Q: What is the target?

A: It is a CdiI immunity protein domain-containing protein from Marinactinospora thermotolerans. The binder is a 90-residue minibinder.

Q: Here are the sequences.

Target: MYEYLRKFFAGGMHQDWDLDGDSLEEIFRKRHVNALDESRRILQEIEMMLSSDLSEEEIDHLVTIQWRSGYEPDEDTETWRGVLRDMIGYIHDMHPELADGERREKE

Starting binder: SDEEDELYSRKLERIGFSGLPDERREEFAEAVRDLIQVIANAGSDEEFERAAARVLDIIDGDDPKAQKARARLASIIKFWFRLARRRAAQ

Where do they meet?

A: Binder helices 1 and 4 lie against a largely acidic site, including the target's helical Glu57, Asp60, His61, Thr64 and Ile65 and its loop residues Arg68, Gly70 and Glu72. All structures and binding changes here come from computation, not measurement.

Q: What does Leu35Val+Ile36Val do? Neither helix 2 residue keeps contact with the target.

A: Predicted binding is stronger, and this candidate becomes the working design. The smaller valines make no steady contact either, so the interface offers no explanation.

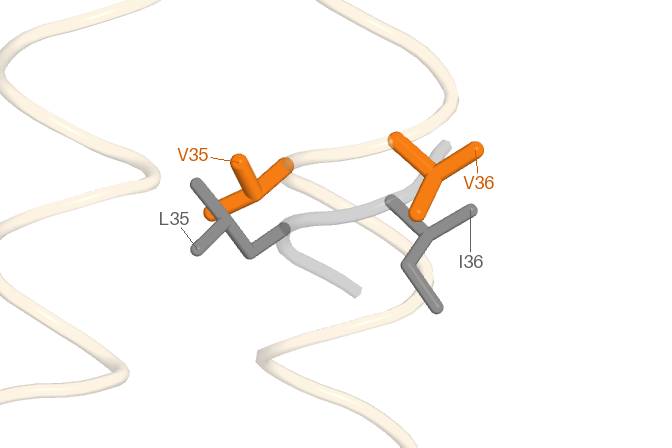
Leu35Val+Ile36Val, with no target residue nearby; close-ups show old side chains in gray, new ones in orange and target residues in blue. Throughout, dashed lines are the polar contacts of just the one model drawn; only those that persist from model to model count as bonds in the text.

Q: And Ser18Lys, at a binder loop position with no steady target contact?

A: Computed binding goes up sharply, and the mutation is kept. Lys18 makes no lasting contact itself, but binder Lys11 now packs against target Thr64 and Glu72, and binder Arg14 against Gly70. Extra positive charge may suit this acidic surface.

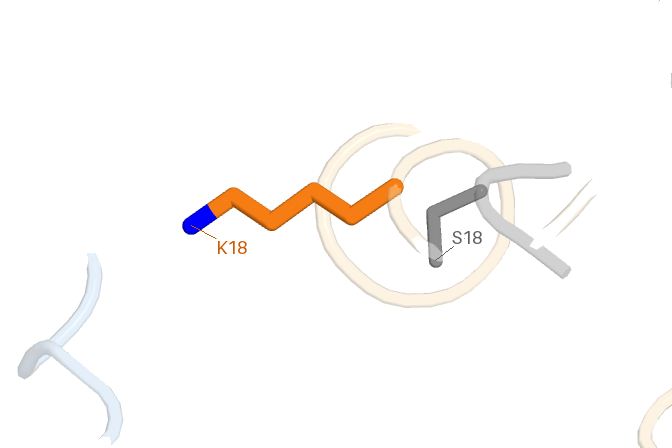
Ser18Lys, with no target residue close enough to draw.

Q: What about Arg14Ser+Phe79Asn? Binder Arg14 hydrogen-bonds to target Gln15 and the Gly70 backbone and forms a salt bridge with Glu72. Binder Phe79 rests on target Glu57, Glu58 and His61.

A: The predicted effect is strongly negative, so the working design stands. No reliable pose emerges. Losing either the charge or the aromatic surface could be responsible.

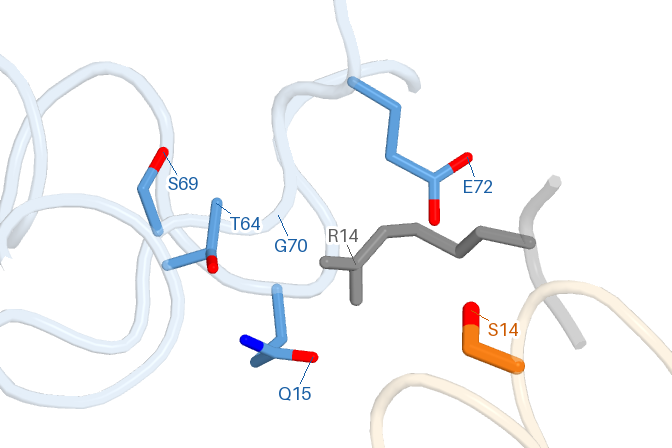
Arg14Ser, with target Gln15, Gly70 and Glu72.

Q: Gln37Arg+Pro64Glu changes binder helices 2 and 4, at positions without steady target contacts. How does it fare?

A: It is predicted to bind better, and both mutations carry forward. Neither new residue engages the target, though binder Arg14 gains packing against target Glu72. Replacing proline might steady helix 4, but neither mutation is assessed alone.

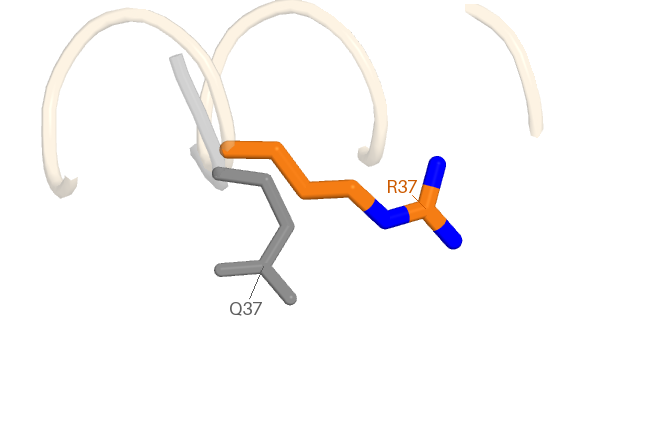
Gln37Arg, with no target residue in range.

Q: What happens with Lys11Leu+Lys68Met? Binder Lys11 forms salt bridges with target Asp60 and Glu72 and a hydrogen bond with Thr64, while binder Lys68 pairs with target Glu78.

A: Predicted binding is far weaker, and the pair is dropped. The binder has no dependable placement. Both replacements are hydrophobic, which probably leaves those acids without partners.

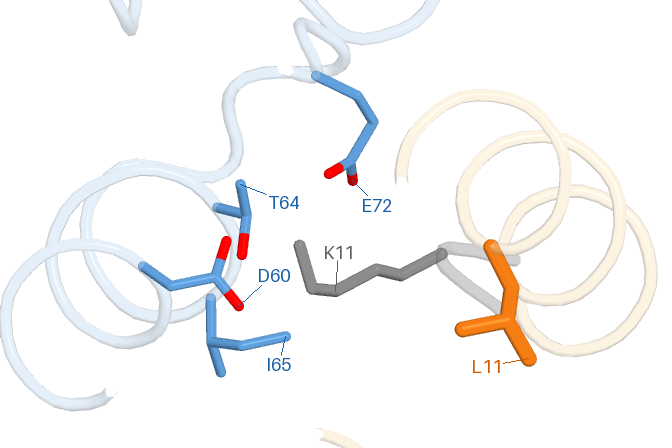
Lys11Leu overlaid on the earlier pose, with target Asp60, Thr64 and Glu72.

Q: Binder Glu4 lies against target Ile65. What does Glu4Gln do?

A: It is predicted to diminish binding and is not kept. In a different pose, Gln4 hydrogen-bonds to target Asp60 and the Glu57 backbone while still touching Ile65. Removing the negative charge may let this position approach the acids, favoring a poorer arrangement overall.

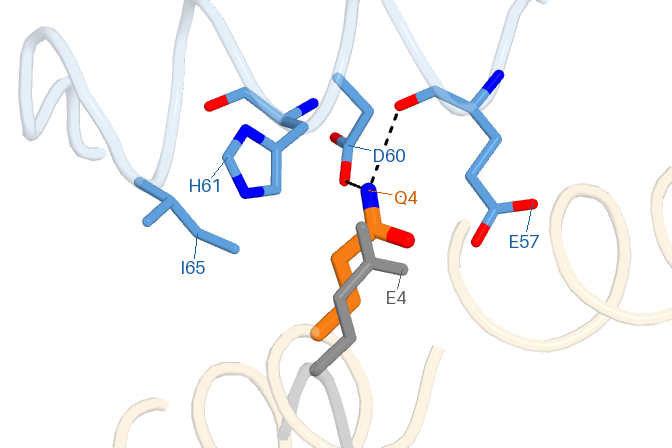
Glu4Gln, the old binder overlaid on the new pose, with target Glu57, Asp60 and Ile65.

Q: And Arg72Met? Binder Arg72 forms salt bridges with target Asp60 and Glu72.

A: Computed binding goes down steeply, so arginine stays. The pose shifts, Met72 packs on target Glu75, and binder Arg14 and Lys18 pair with that same acid. Binder Lys11 loses its packing on Thr64 and Glu72. A positive charge at binder position 72 seems to hold the interface in register.

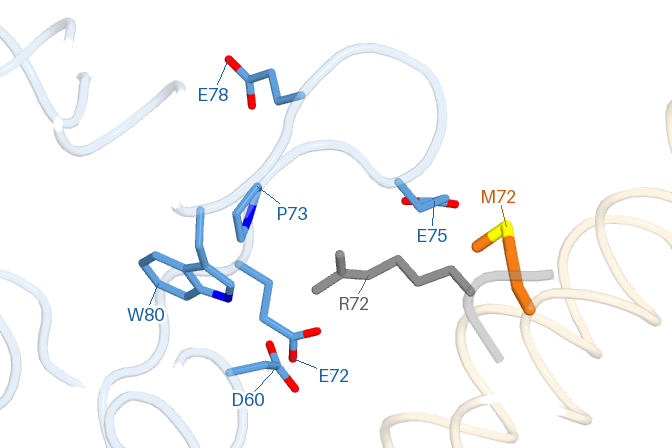
Arg72Met, with target Asp60, Glu72 and Glu75.

Q: Lys18Ala+Gly43Ala alters binder loop residues that lack steady target contacts. What follows?

A: This candidate is predicted to bind much worse and is set aside. The pose changes, though neither alanine engages the target. That fits a benefit from the charge of Lys18, but losing glycine's backbone flexibility could also matter.

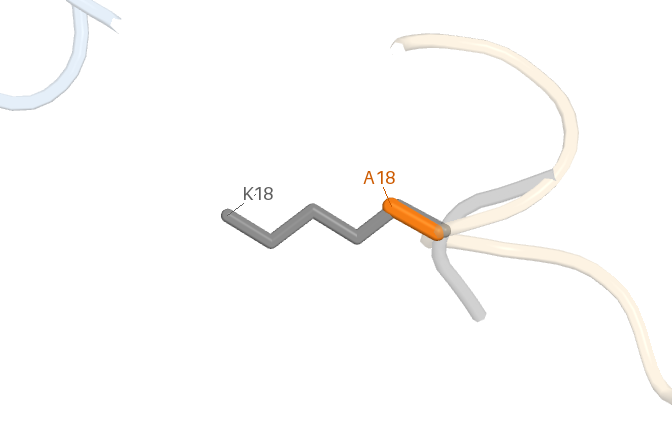
Lys18Ala, the old binder overlaid on the new pose, with no target residue nearby.

Q: What of Lys11Asn+Ser75Ile? Binder Lys11 links target Asp60, Thr64 and Glu72, and binder Ser75 hydrogen-bonds to target Glu57.

A: The effect on predicted binding is heavily negative, and neither is adopted. No convincing pose is found. Asparagine is polar but short and neutral, and isoleucine lacks serine's hydroxyl, so either could contribute.

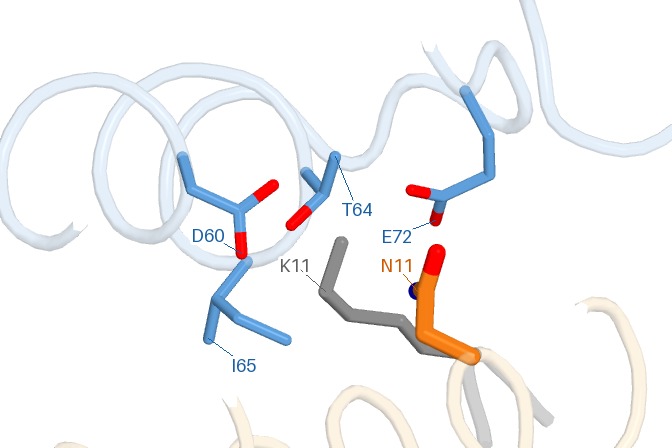
Lys11Asn overlaid on the earlier pose, with target Asp60, Thr64 and Glu72.

Q: How about Leu7Gln+Ile76Ala? Binder Leu7 packs against target Ile65 and Arg68, and binder Ile76 just grazes Asp60.

A: Predicted binding is much weaker, leaving the working design unchanged. Gln7 keeps those neighbors and hydrogen-bonds to target Gln15, while Ala76 has no steady contact. Binder Tyr8 loses its hydrogen bond to His61, and binder Lys68 its bridge to Glu78. Losing hydrophobic bulk at either position may unsettle the fit.

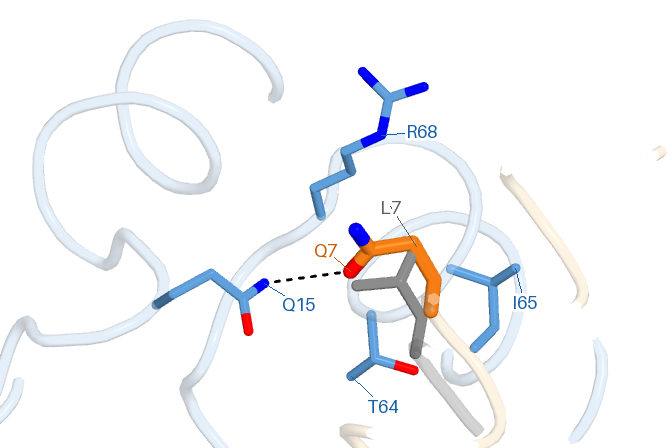
Leu7Gln, with target Gln15, Ile65 and Arg68.

Q: Binder Lys65 rests against target Glu75. What does Lys65Gln bring?

A: It is predicted to diminish binding greatly and is discarded. The binder sits differently, and Gln65 holds no target contact. Even without a salt bridge, the lysine's charge may help orient helix 4 toward the acidic loop.

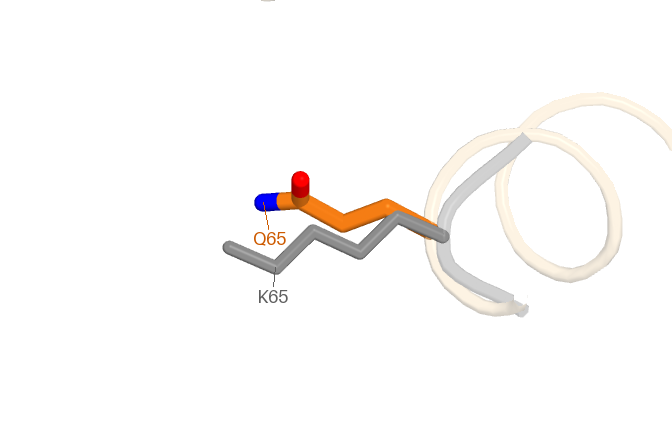
Lys65Gln, the old binder overlaid on the new pose, with no target residue in range.

Q: And Glu3Arg+Leu7Met? Binder Glu3 forms a salt bridge with target Arg68, and binder Leu7 touches Ile65 and Arg68.

A: Computed binding goes down, so neither is retained. Met7 preserves the packing and also reaches target Gln15, but Arg3 puts a positive charge beside target Arg68. Repulsion is a plausible cause, although methionine's share is unknown.

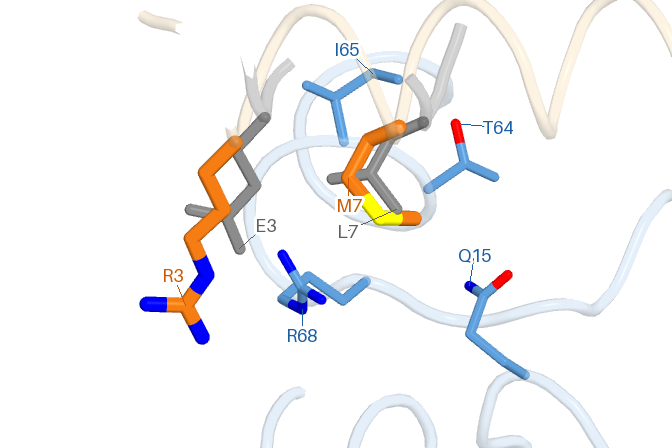
Glu3Arg+Leu7Met, with target Gln15, Ile65 and Arg68.

Q: What about Leu7Trp+Lys11Tyr? Binder Leu7 meets target Ile65 and Arg68, and binder Lys11 meets Asp60, Thr64 and Glu72.

A: The pair is predicted to bind far worse and is left behind. Its pose cannot be established with confidence. The large rings may crowd the interface, and tyrosine cannot replace lysine's salt bridges.

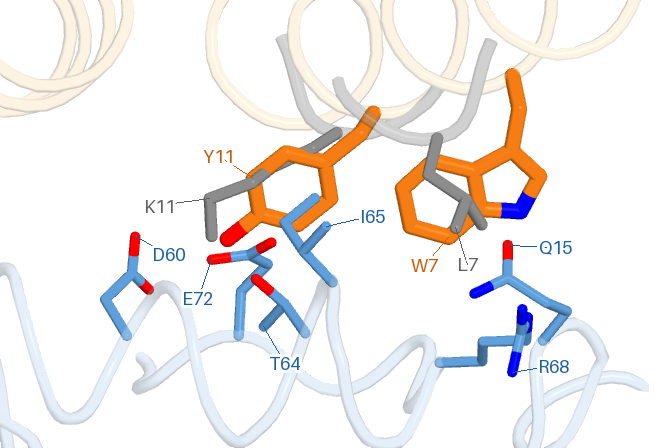
Leu7Trp+Lys11Tyr overlaid on the earlier pose, with target Asp60, Ile65, Arg68 and Glu72.

Q: How does Leu7Gln+Tyr8Ile fare? Binder Leu7 packs on target Ile65 and Arg68. Binder Tyr8 packs on His61 and Ile65 and hydrogen-bonds to His61.

A: There is a large negative effect on predicted binding, and the working design holds. Gln7 keeps its packing and adds a hydrogen bond to the target's Thr64 backbone, but Ile8 touches only Ile65. Binder Arg14 also loses its bond to Gly70. Giving up His61 may be costly, though Gln7 could share the blame.

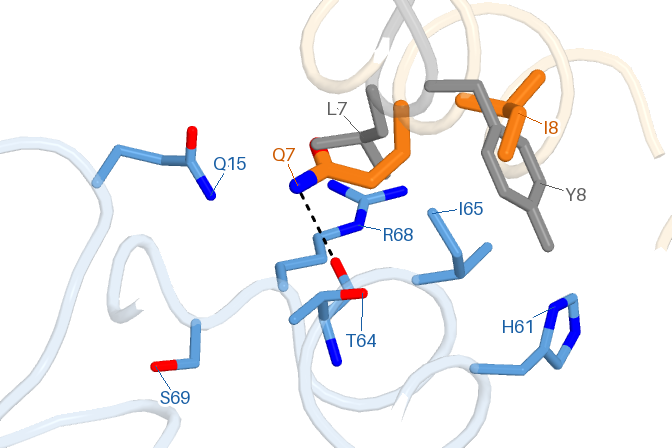
Leu7Gln+Tyr8Ile, with target His61, Thr64, Ile65 and Arg68.

Q: And Lys11Arg+Ile76Lys? Binder Lys11 bridges target Asp60 and Glu72, while binder Ile76 only brushes Asp60.

A: Predicted binding is weaker, so it is passed over. In a new pose, Arg11 loses the salt bridges and merely skims the target, while Lys76 pairs with Glu72 and hydrogen-bonds to the Gly70 backbone. Arginine may fit poorly despite its charge, or Lys76 may compete for target Glu72.

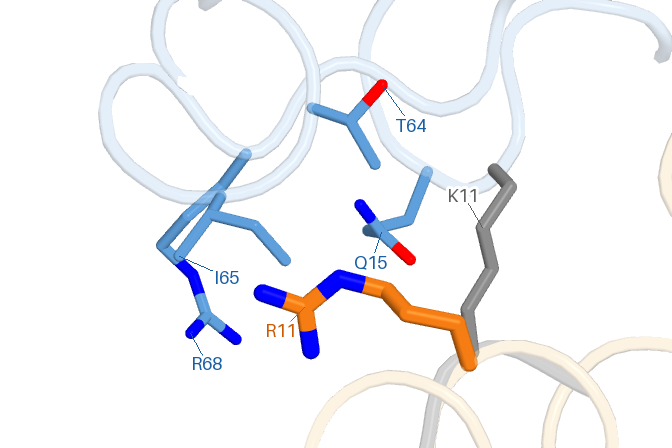
Lys11Arg, the old binder overlaid on the new pose, with target Gln15, Thr64, Ile65 and Arg68.

Q: What does Lys11Leu do alone, replacing the binder's link to target Asp60, Thr64 and Glu72?

A: Computed binding goes down drastically, and lysine stays. Again there is no trustworthy pose, so this mutation suffices without Lys68Met. Together with the other replacements here, it suggests a need for both lysine's charge and its slender reach.

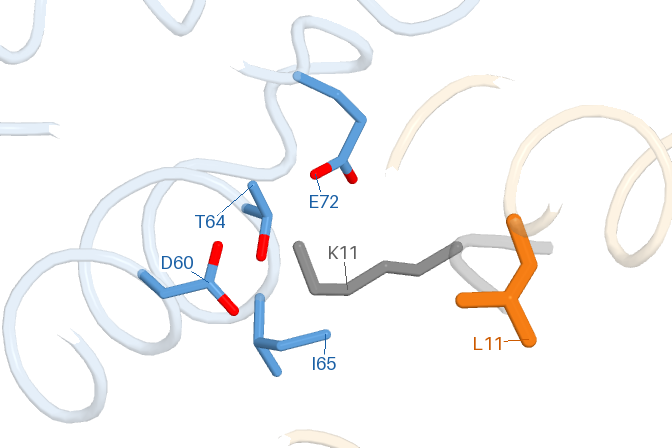
Lys11Leu overlaid on the earlier pose, with target Asp60, Thr64, Ile65 and Glu72.

Q: Binder Arg14 pairs with target Glu72 and hydrogen-bonds to the Gly70 backbone. What about Arg14Glu?

A: The predicted effect is severely negative, and it is rejected. Glu14 sits close to target Glu72, and binder Lys11 and Ile15 lose their packing on that residue. Turning attraction into repulsion probably loosens the surrounding contacts.

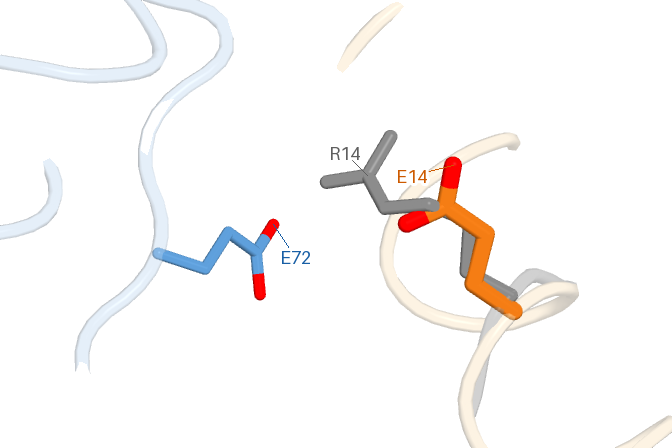
Arg14Glu, the old binder overlaid on the new pose, with target Glu72.

Q: And Glu4Trp, where binder Glu4 touches target Ile65?

A: It is predicted to bind worse, so glutamate remains. The pose changes, with Trp4 lying against target Glu57, His61 and Ile65 and hydrogen-bonding to Asp60. As with glutamine, a neutral residue seems to gain local contacts at the expense of the overall arrangement.

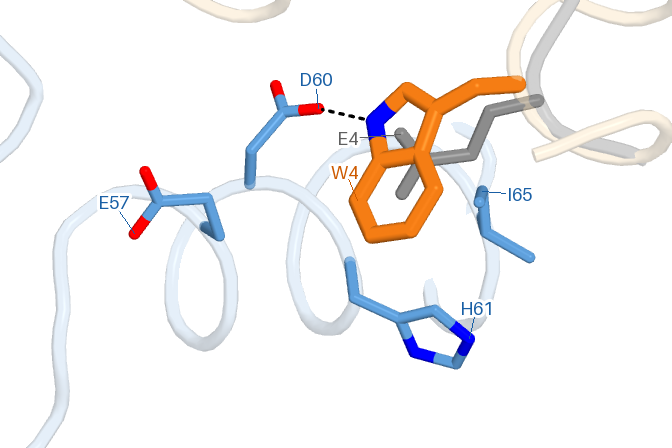
Glu4Trp, the old binder overlaid on the new pose, with target Glu57, Asp60, His61 and Ile65.

Q: Which design is best overall?

A: The working design carrying Ser18Lys+Leu35Val+Ile36Val+Gln37Arg+Pro64Glu. Its predicted binding is far stronger than the start's, and its modelled interface is confident, although none of these residues steadily touches the target.

Final binder: SDEEDELYSRKLERIGFKGLPDERREEFAEAVRDVVRVIANAGSDEEFERAAARVLDIIDGDDEKAQKARARLASIIKFWFRLARRRAAQ

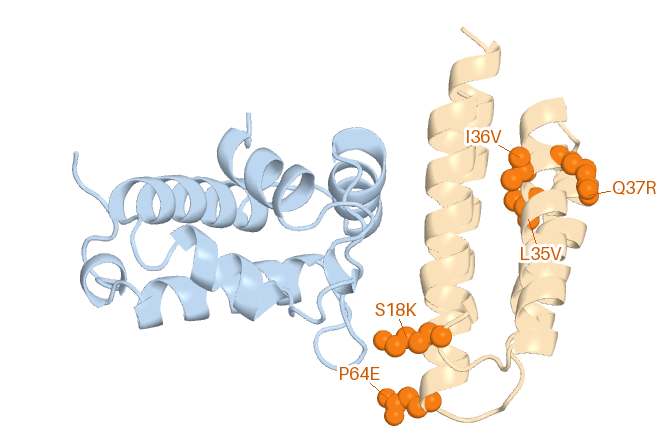
The final complex, with the target pale blue, the binder pale orange and side chains that differ from the start as orange spheres.

Q: What does this target want from a binder?

A: The predictions favor positive side chains around target Asp60 and Glu72: binder Lys11, Arg14 and Arg72. They also favor binder Lys65 beside target Glu75 and Lys18 in the loop. Each of these is supported by a single mutation.

Evidence from paired mutations is less certain. It points to binder Glu3 opposite target Arg68, hydrophobic Leu7 on Ile65, aromatic Tyr8 and Phe79 around His61, and the Ser75 hydroxyl at Glu57. Binder Lys68 pairs with target Glu78, but its own worth is unresolved.

The predictions argue against neutralizing the basic cluster, placing like charges together, or replacing binder Glu4 with a neutral residue, even when the change adds contacts.